# Substitutions in a minibinder against a Ruminococcus DUF2019 protein

The target was a DUF2019 domain-containing protein from Ruminococcus sp.

Target sequence: MELIIIKYIDYAIELEEINKDGLSHGNNLRRNNSLADKLRKIAKNIESKTPKCKNAFAELLRHDNSNVRMWCAHHILEVMNYDDETRKNALLIIKDASFVSYGEKLWLKNWINNNPQDALLI

Starting binder: DPEEKIYQALLRQLRSLAKQLRKAKKKADSGDKKAKALIAILEEKINEVYKKLSKFQQGMRGKIPEVDI

Predicted starting complex, target first:
């Protein structure tokens, strides 16, 4: 249980590092896309695990590292099933980032357009 | 939507640069010295587009489109 969450955290931190100076079409791009796939796969695997494991994953919404919080928030919404309180917390994290990030703003607009019921949570 | 327009414009630019790079590589294989110089310029421009796209990936929490070059 904790090992898979520790792996998620480590991959999210590596993603932050390789994006720090930008990406190129070569090695960093392939590693970036591989890590994004690994994070999504971990989130899907956790979704099928115990409620205790899913609750521990949702605690990453309050992790000290902002990249861990953001990846977790997106995956909770995109590939997992949580209650409305947890989904609201994830959406608010993304909404706050959307004021200064074109990517988060675009994601949020597309998400609400495709999931209009979530507009009620924020 | 301005953010979506920016993202789509970057994707179009990436695809156009990749096409130009493939053409330049073919000409360089035939000994064209101007095409050899152009390859380095196009690779730098492609990297600058990927730097901009990576900022969208950070916010979209997904993969960045790969193009063949």

All structures, and every verdict on whether a change helped, hurt or preserved binding, were computed rather than measured.

## Round 1: K55D

K55D, in the binder's second helix, was predicted to be beneficial. Lysine had only grazed target G103, whereas aspartate hydrogen-bonded to target S101 and the backbone of Y102 and G103. Backbone NH groups at the start of a helix welcome a carboxylate, which probably explains the gain. D55 entered the parent sequence.

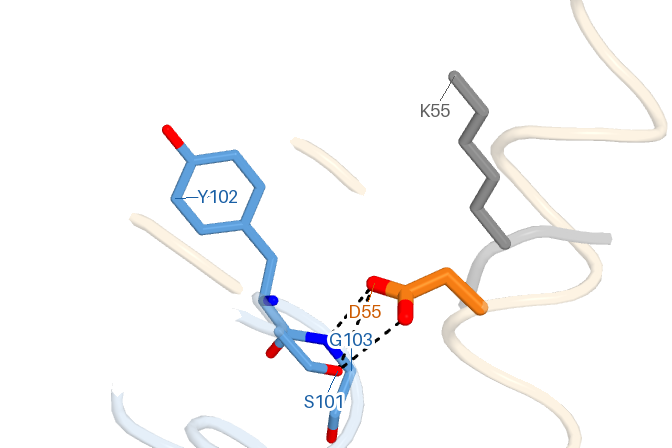
K55D, with the old side chain in gray, the new one in orange and target S101, Y102 and G103 in blue. Dashes in these pictures mark polar contacts in a single prediction; the text counts only contacts that most of the models share.

## Round 2: D55Y

With D55Y, computed binding went down. Tyrosine merely brushed target S101 and G103, losing the aspartate's hydrogen bonds. Binder R61 gained contacts with target M70, W71 and H74, apparently too little to compensate. D55 stayed.

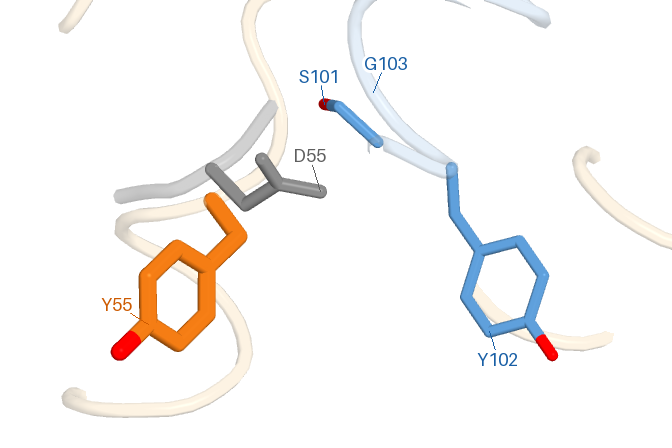
D55Y beside target S101, Y102 and G103.

## Round 3: D55E

Predicted binding was weaker with D55E, which was dropped. Glutamate kept the charge but lost the hydrogen bonds, only skimming target S101, G103 and E104. Its extra methylene presumably misplaced the carboxylate, so reach seemed to matter as well as charge.

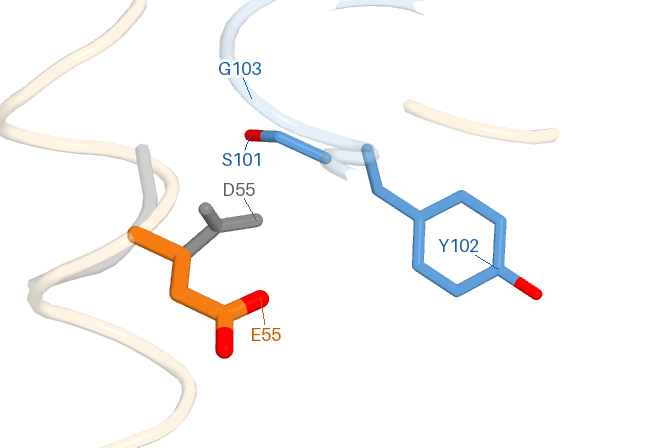
D55E near target S101, Y102 and G103.

## Round 4: R61N

R61N, in the loop after the binder's second helix, raised computed binding and was kept. Arginine had touched the target in some earlier models, but neither residue held a steady contact in this comparison, leaving the gain unexplained.

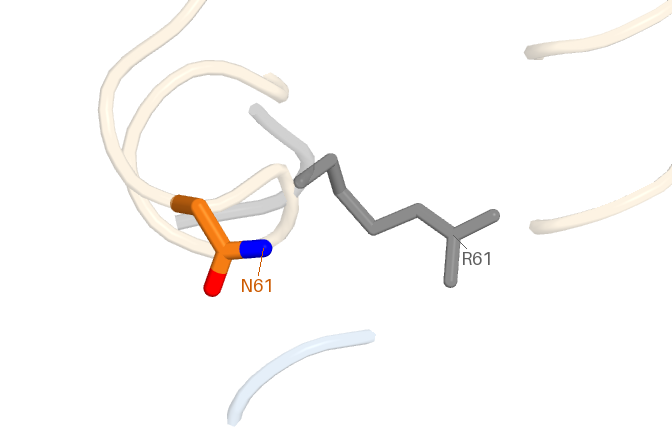
R61N with the old binder laid onto the new pose and no target residue near enough to draw.

## Round 5: F56S

F56S, in the second helix, was predicted to be strongly deleterious. Phenylalanine had rested against target Y102, G103 and L106; with serine, the binder could not be placed reliably on the target. A small polar group probably could not replace the ring's nonpolar surface. The parent sequence kept F56.

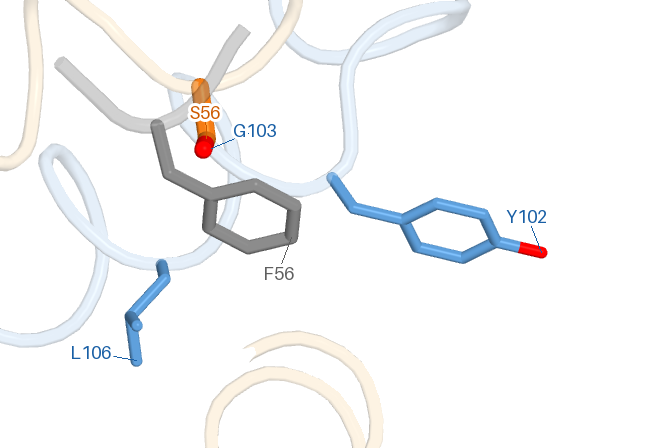
F56S with target Y102, G103 and L106.

## Round 6: Y50L/Q58M

Computed binding went up with Y50L/Q58M, and both second-helix substitutions were adopted. L50 preserved tyrosine's contacts with target L23, S24 and L29. M58 added target M70 to glutamine's partners, W71 and H74, and binder E66 gained a hydrogen bond to target N33. Flexible, nonpolar methionine plausibly suited that aromatic-rich patch, but neither substitution was tested alone.

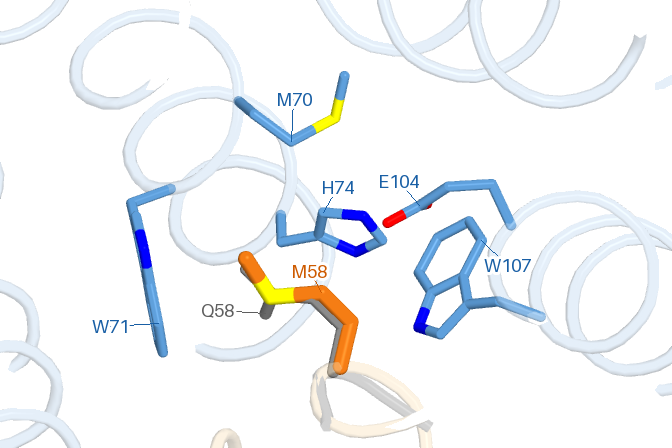
Q58M among target M70, W71, H74, E104 and W107.

## Round 7: D1E/N47S

D1E/N47S gave weaker predicted binding and was discarded. At the binder's N-terminus, glutamate lost aspartate's salt bridge to target K109. In the second helix, N47 had touched target G22 and S24 and hydrogen-bonded to the L23 and S24 backbone, while the shorter serine bonded only to S24. Either loss could have been responsible.

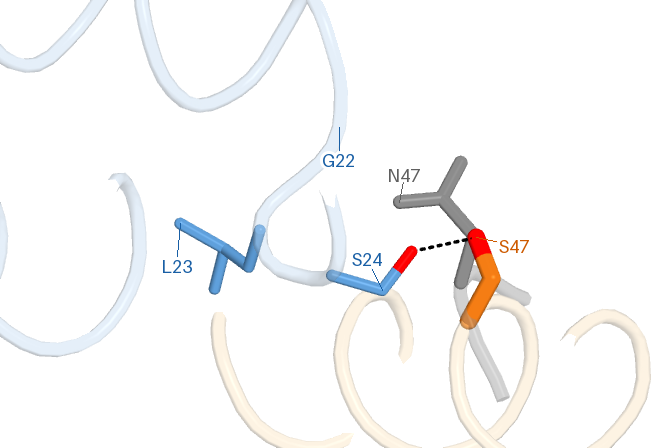
N47S next to target G22, L23 and S24.

## Round 8: Q57Y/K63H

Computed binding fell sharply with Q57Y/K63H, leaving the parent sequence unchanged. Q57, in the second helix, had touched target W71; tyrosine added contact with L23 and hydrogen bonds to N19 and N32. In the binder's loop, histidine reduced K63's salt bridge with target D37 to a hydrogen bond. Binder N47 also lost contact with target G22 and the L23 backbone. The lost charge, a shift forced by the tyrosine, or both may have been costly.

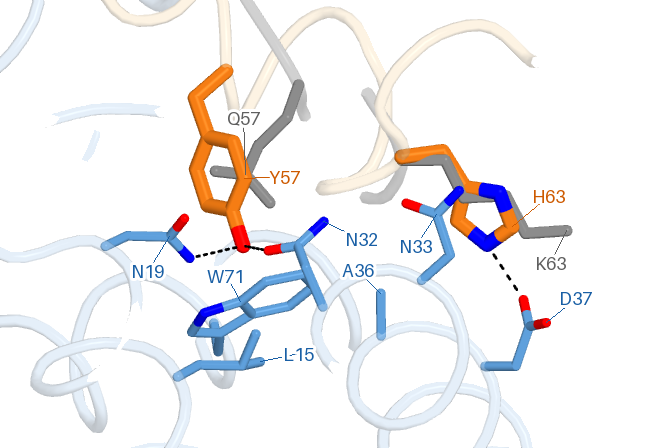
Q57Y/K63H with target L15, N19, N32, N33, A36, D37 and W71.

## Round 9: E66D

E66D, in the binder's C-terminal loop, was predicted to be deleterious. Glutamate had hydrogen-bonded to target N33, but aspartate hardly met N33 or L29, probably because it was too short. E66 remained.

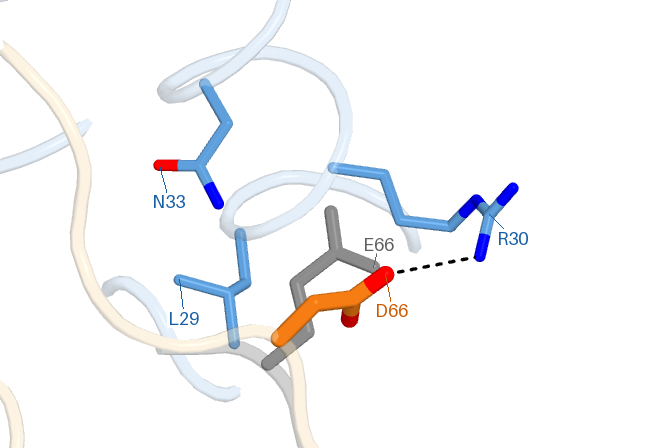
E66D near target L29, R30 and N33.

## Round 10: E43Q/F56W

Predicted binding was stronger with E43Q/F56W, and both joined the parent sequence. Position 43, in the second helix, only grazed target S24 before and after. W56 still lay against target Y102 and G103, though no longer L106. In the binder's loop, the G62 backbone gained a hydrogen bond to target N32, and I64 reached target L23. The larger ring or the removed charge may have helped the binder settle, but their effects were not separated.

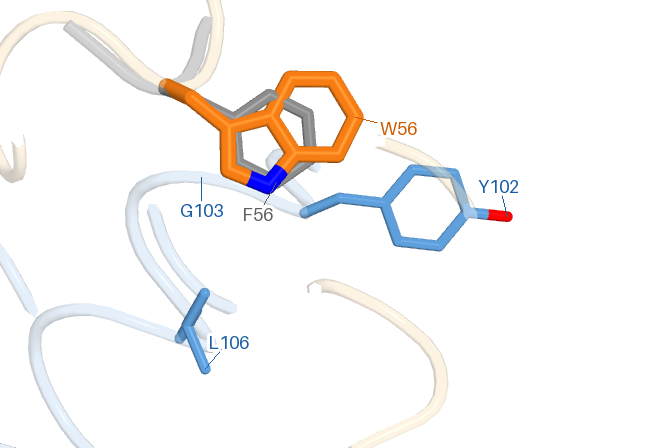
F56W beside target Y102, G103 and L106.

## Round 11: N47T/I64Y

N47T/I64Y lowered computed binding and was not kept. Threonine hydrogen-bonded to target S24 but lost asparagine's hold on G22 and the L23 backbone. Y64 retained isoleucine's contacts with target L23, L29, N32 and N33 and added a hydrogen bond to N19. However, binder S54 lost its own bond to N19, and binder L50 left target L29, suggesting that the ring may have crowded its neighbors.

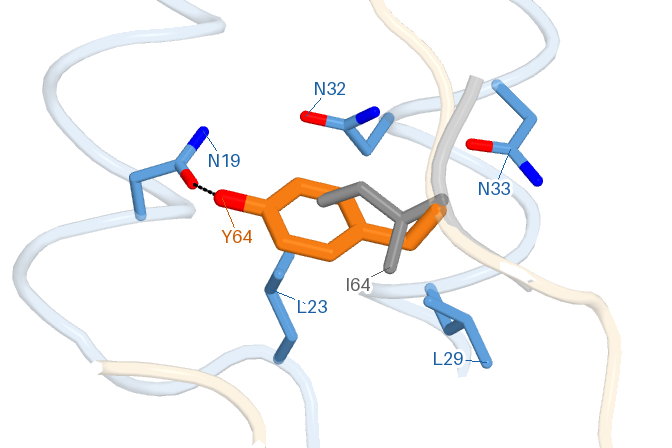
I64Y with target N19, L23, L29, N32 and N33.

## Round 12: D1S/I69N

Computed binding went down with D1S/I69N, at the binder's two ends, so neither was retained. Neutral S1 lost the salt bridge to target K109 and most contact with L106, while N69 gave up isoleucine's contact with target S24. Either terminus could have accounted for the decline.

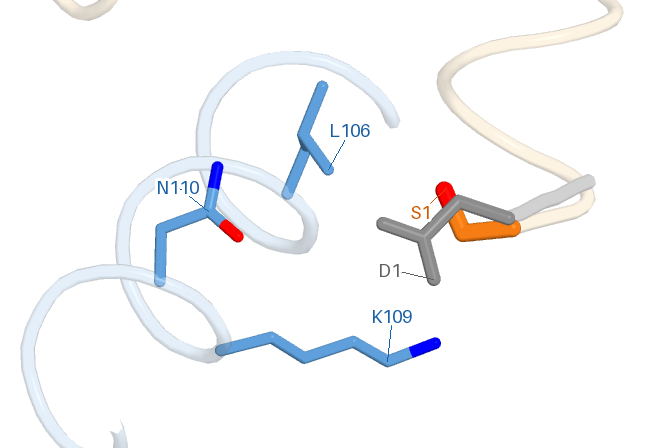
D1S near target L106, K109 and N110.

## Round 13: I64P/E66L

The loop pair I64P/E66L made predicted binding much weaker and was rejected. Proline, which has no backbone NH, lost the backbone hydrogen bond to target N33 and the packing against L23, L29 and N32, though it still touched N33. Leucine could not reproduce E66's hydrogen bond to N33. Together they probably loosened the loop's attachment.

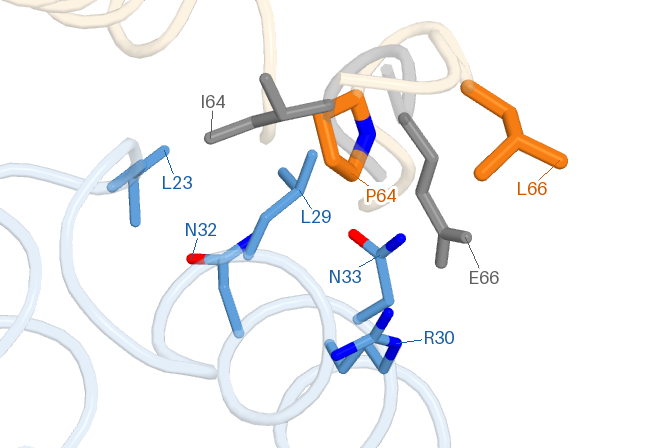
I64P/E66L with target L23, L29, R30, N32 and N33.

## Round 14: Q43M/M58Y

Q43M/M58Y was predicted to be roughly neutral, and the parent sequence stood. M43 packed against target S24, which glutamine had only brushed, and formed a backbone hydrogen bond to it. Y58 kept methionine's contacts with target M70, W71, H74 and E104 and added a hydrogen bond to N67. Binder D55, however, lost its bonds to target S101 and Y102, perhaps cancelling those gains.

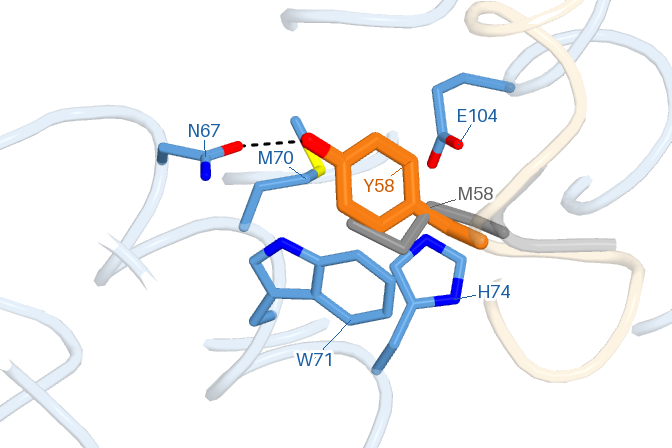
M58Y among target N67, M70, W71, H74 and E104.

## Round 15: I64E

With I64E, computed binding dropped steeply, so I64 stayed. Glutamate kept the backbone bond to target N33 and still touched L23 and L29, but lost N32. Binder L50 and S54 also lost their contacts with target L29 and N19, respectively. Placing a charge against leucines was the likely penalty.

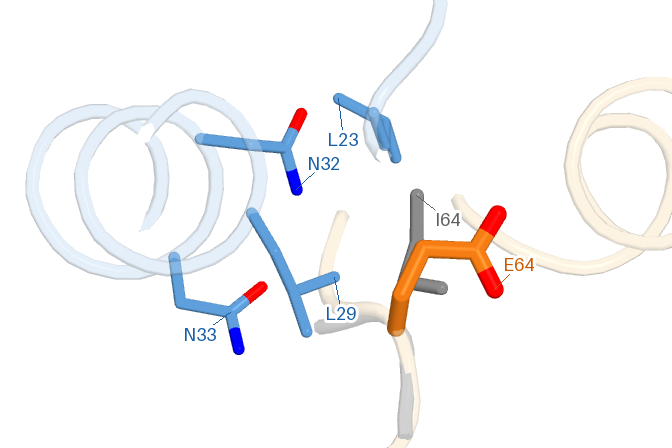
I64E beside target L23, L29, N32 and N33.

## Round 16: E3S/I64A

E3S/I64A was predicted to be highly deleterious and was set aside. In the binder's first helix, serine touched target Y102 and hydrogen-bonded to its backbone, but lost glutamate's salt bridges to K105 and K109 and contact with L106. A64 kept its contacts with target L23, L29 and N33 but no longer reached N32. Lost charge pairing and reduced nonpolar bulk may both have contributed.

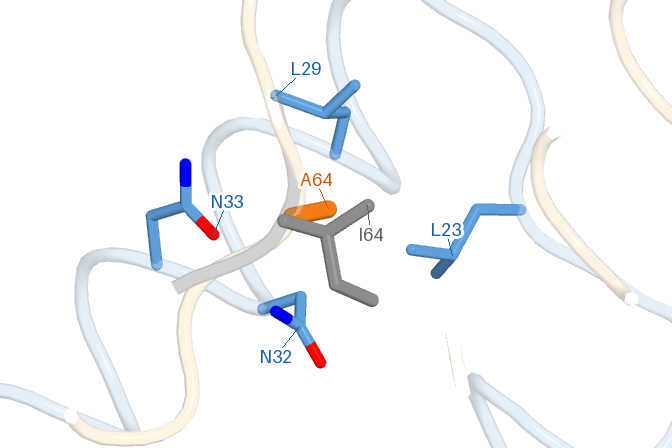
I64A with target L23, L29, N32 and N33.

## Round 17: N47D

Predicted binding was weaker with N47D, and N47 was retained. Aspartate preserved asparagine's contacts with target G22, L23 and S24 and added hydrogen bonds to S24 and H25, although binder E66 lost its bond to target N33. The local contacts did not explain the decline; the cost of shielding a charge from water was one possibility.

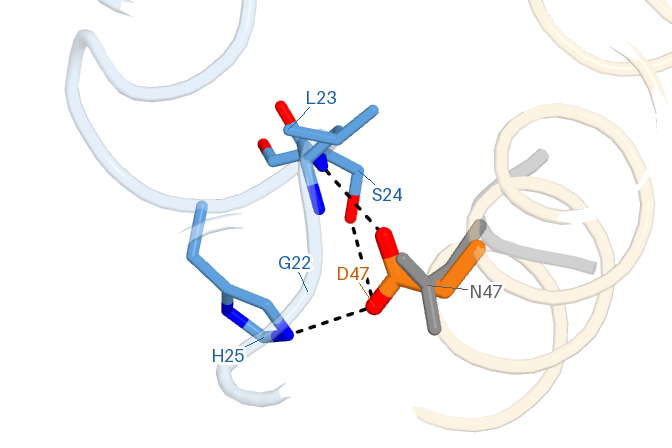
N47D next to target G22, L23, S24 and H25.

## What the predictions favored

The best design came from round 10 and carried E43Q/Y50L/K55D/F56W/Q58M/R61N. Its predicted binding was far stronger than the starting binder's, and its interface was modelled with confidence.

Final binder: DPEEKIYQALLRQLRSLAKQLRKAKKKADSGDKKAKALIAILQEKINEVLKKLSDWQMGMNGKIPEVDI

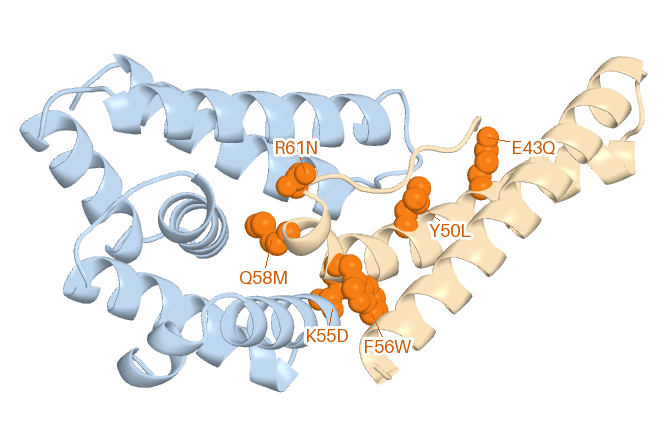
The final complex, with the target pale blue, the binder pale orange and side chains that differ from the start as orange spheres.

The clearest predicted preferences were for aspartate at binder position 55, bonding to target S101, Y102 and G103, an aromatic ring at 56 against Y102 and G103, and nonpolar isoleucine at 64 against L23 and L29. The predictions also favored binder N47 at the target's L23 and S24 backbone and the longer acid at 66 to reach N33. Binder N61 was preferred to arginine and hydrogen-bonded to target R40 in the final model.

Support for other positions came only from combined substitutions: leucine at 50 against target L23 and L29, methionine or perhaps tyrosine at 58 against M70, W71 and H74, acids at 1 and 3 facing the K105/K109 patch, and lysine at 63 opposite D37.

The predictions argued against longer side chains at 55, serine at 56, negative charge at 47 or 64, and shortening E66. They also disfavored loop changes that gave up the hydrogen bonds to target N33, and new contacts gained at the expense of established ones.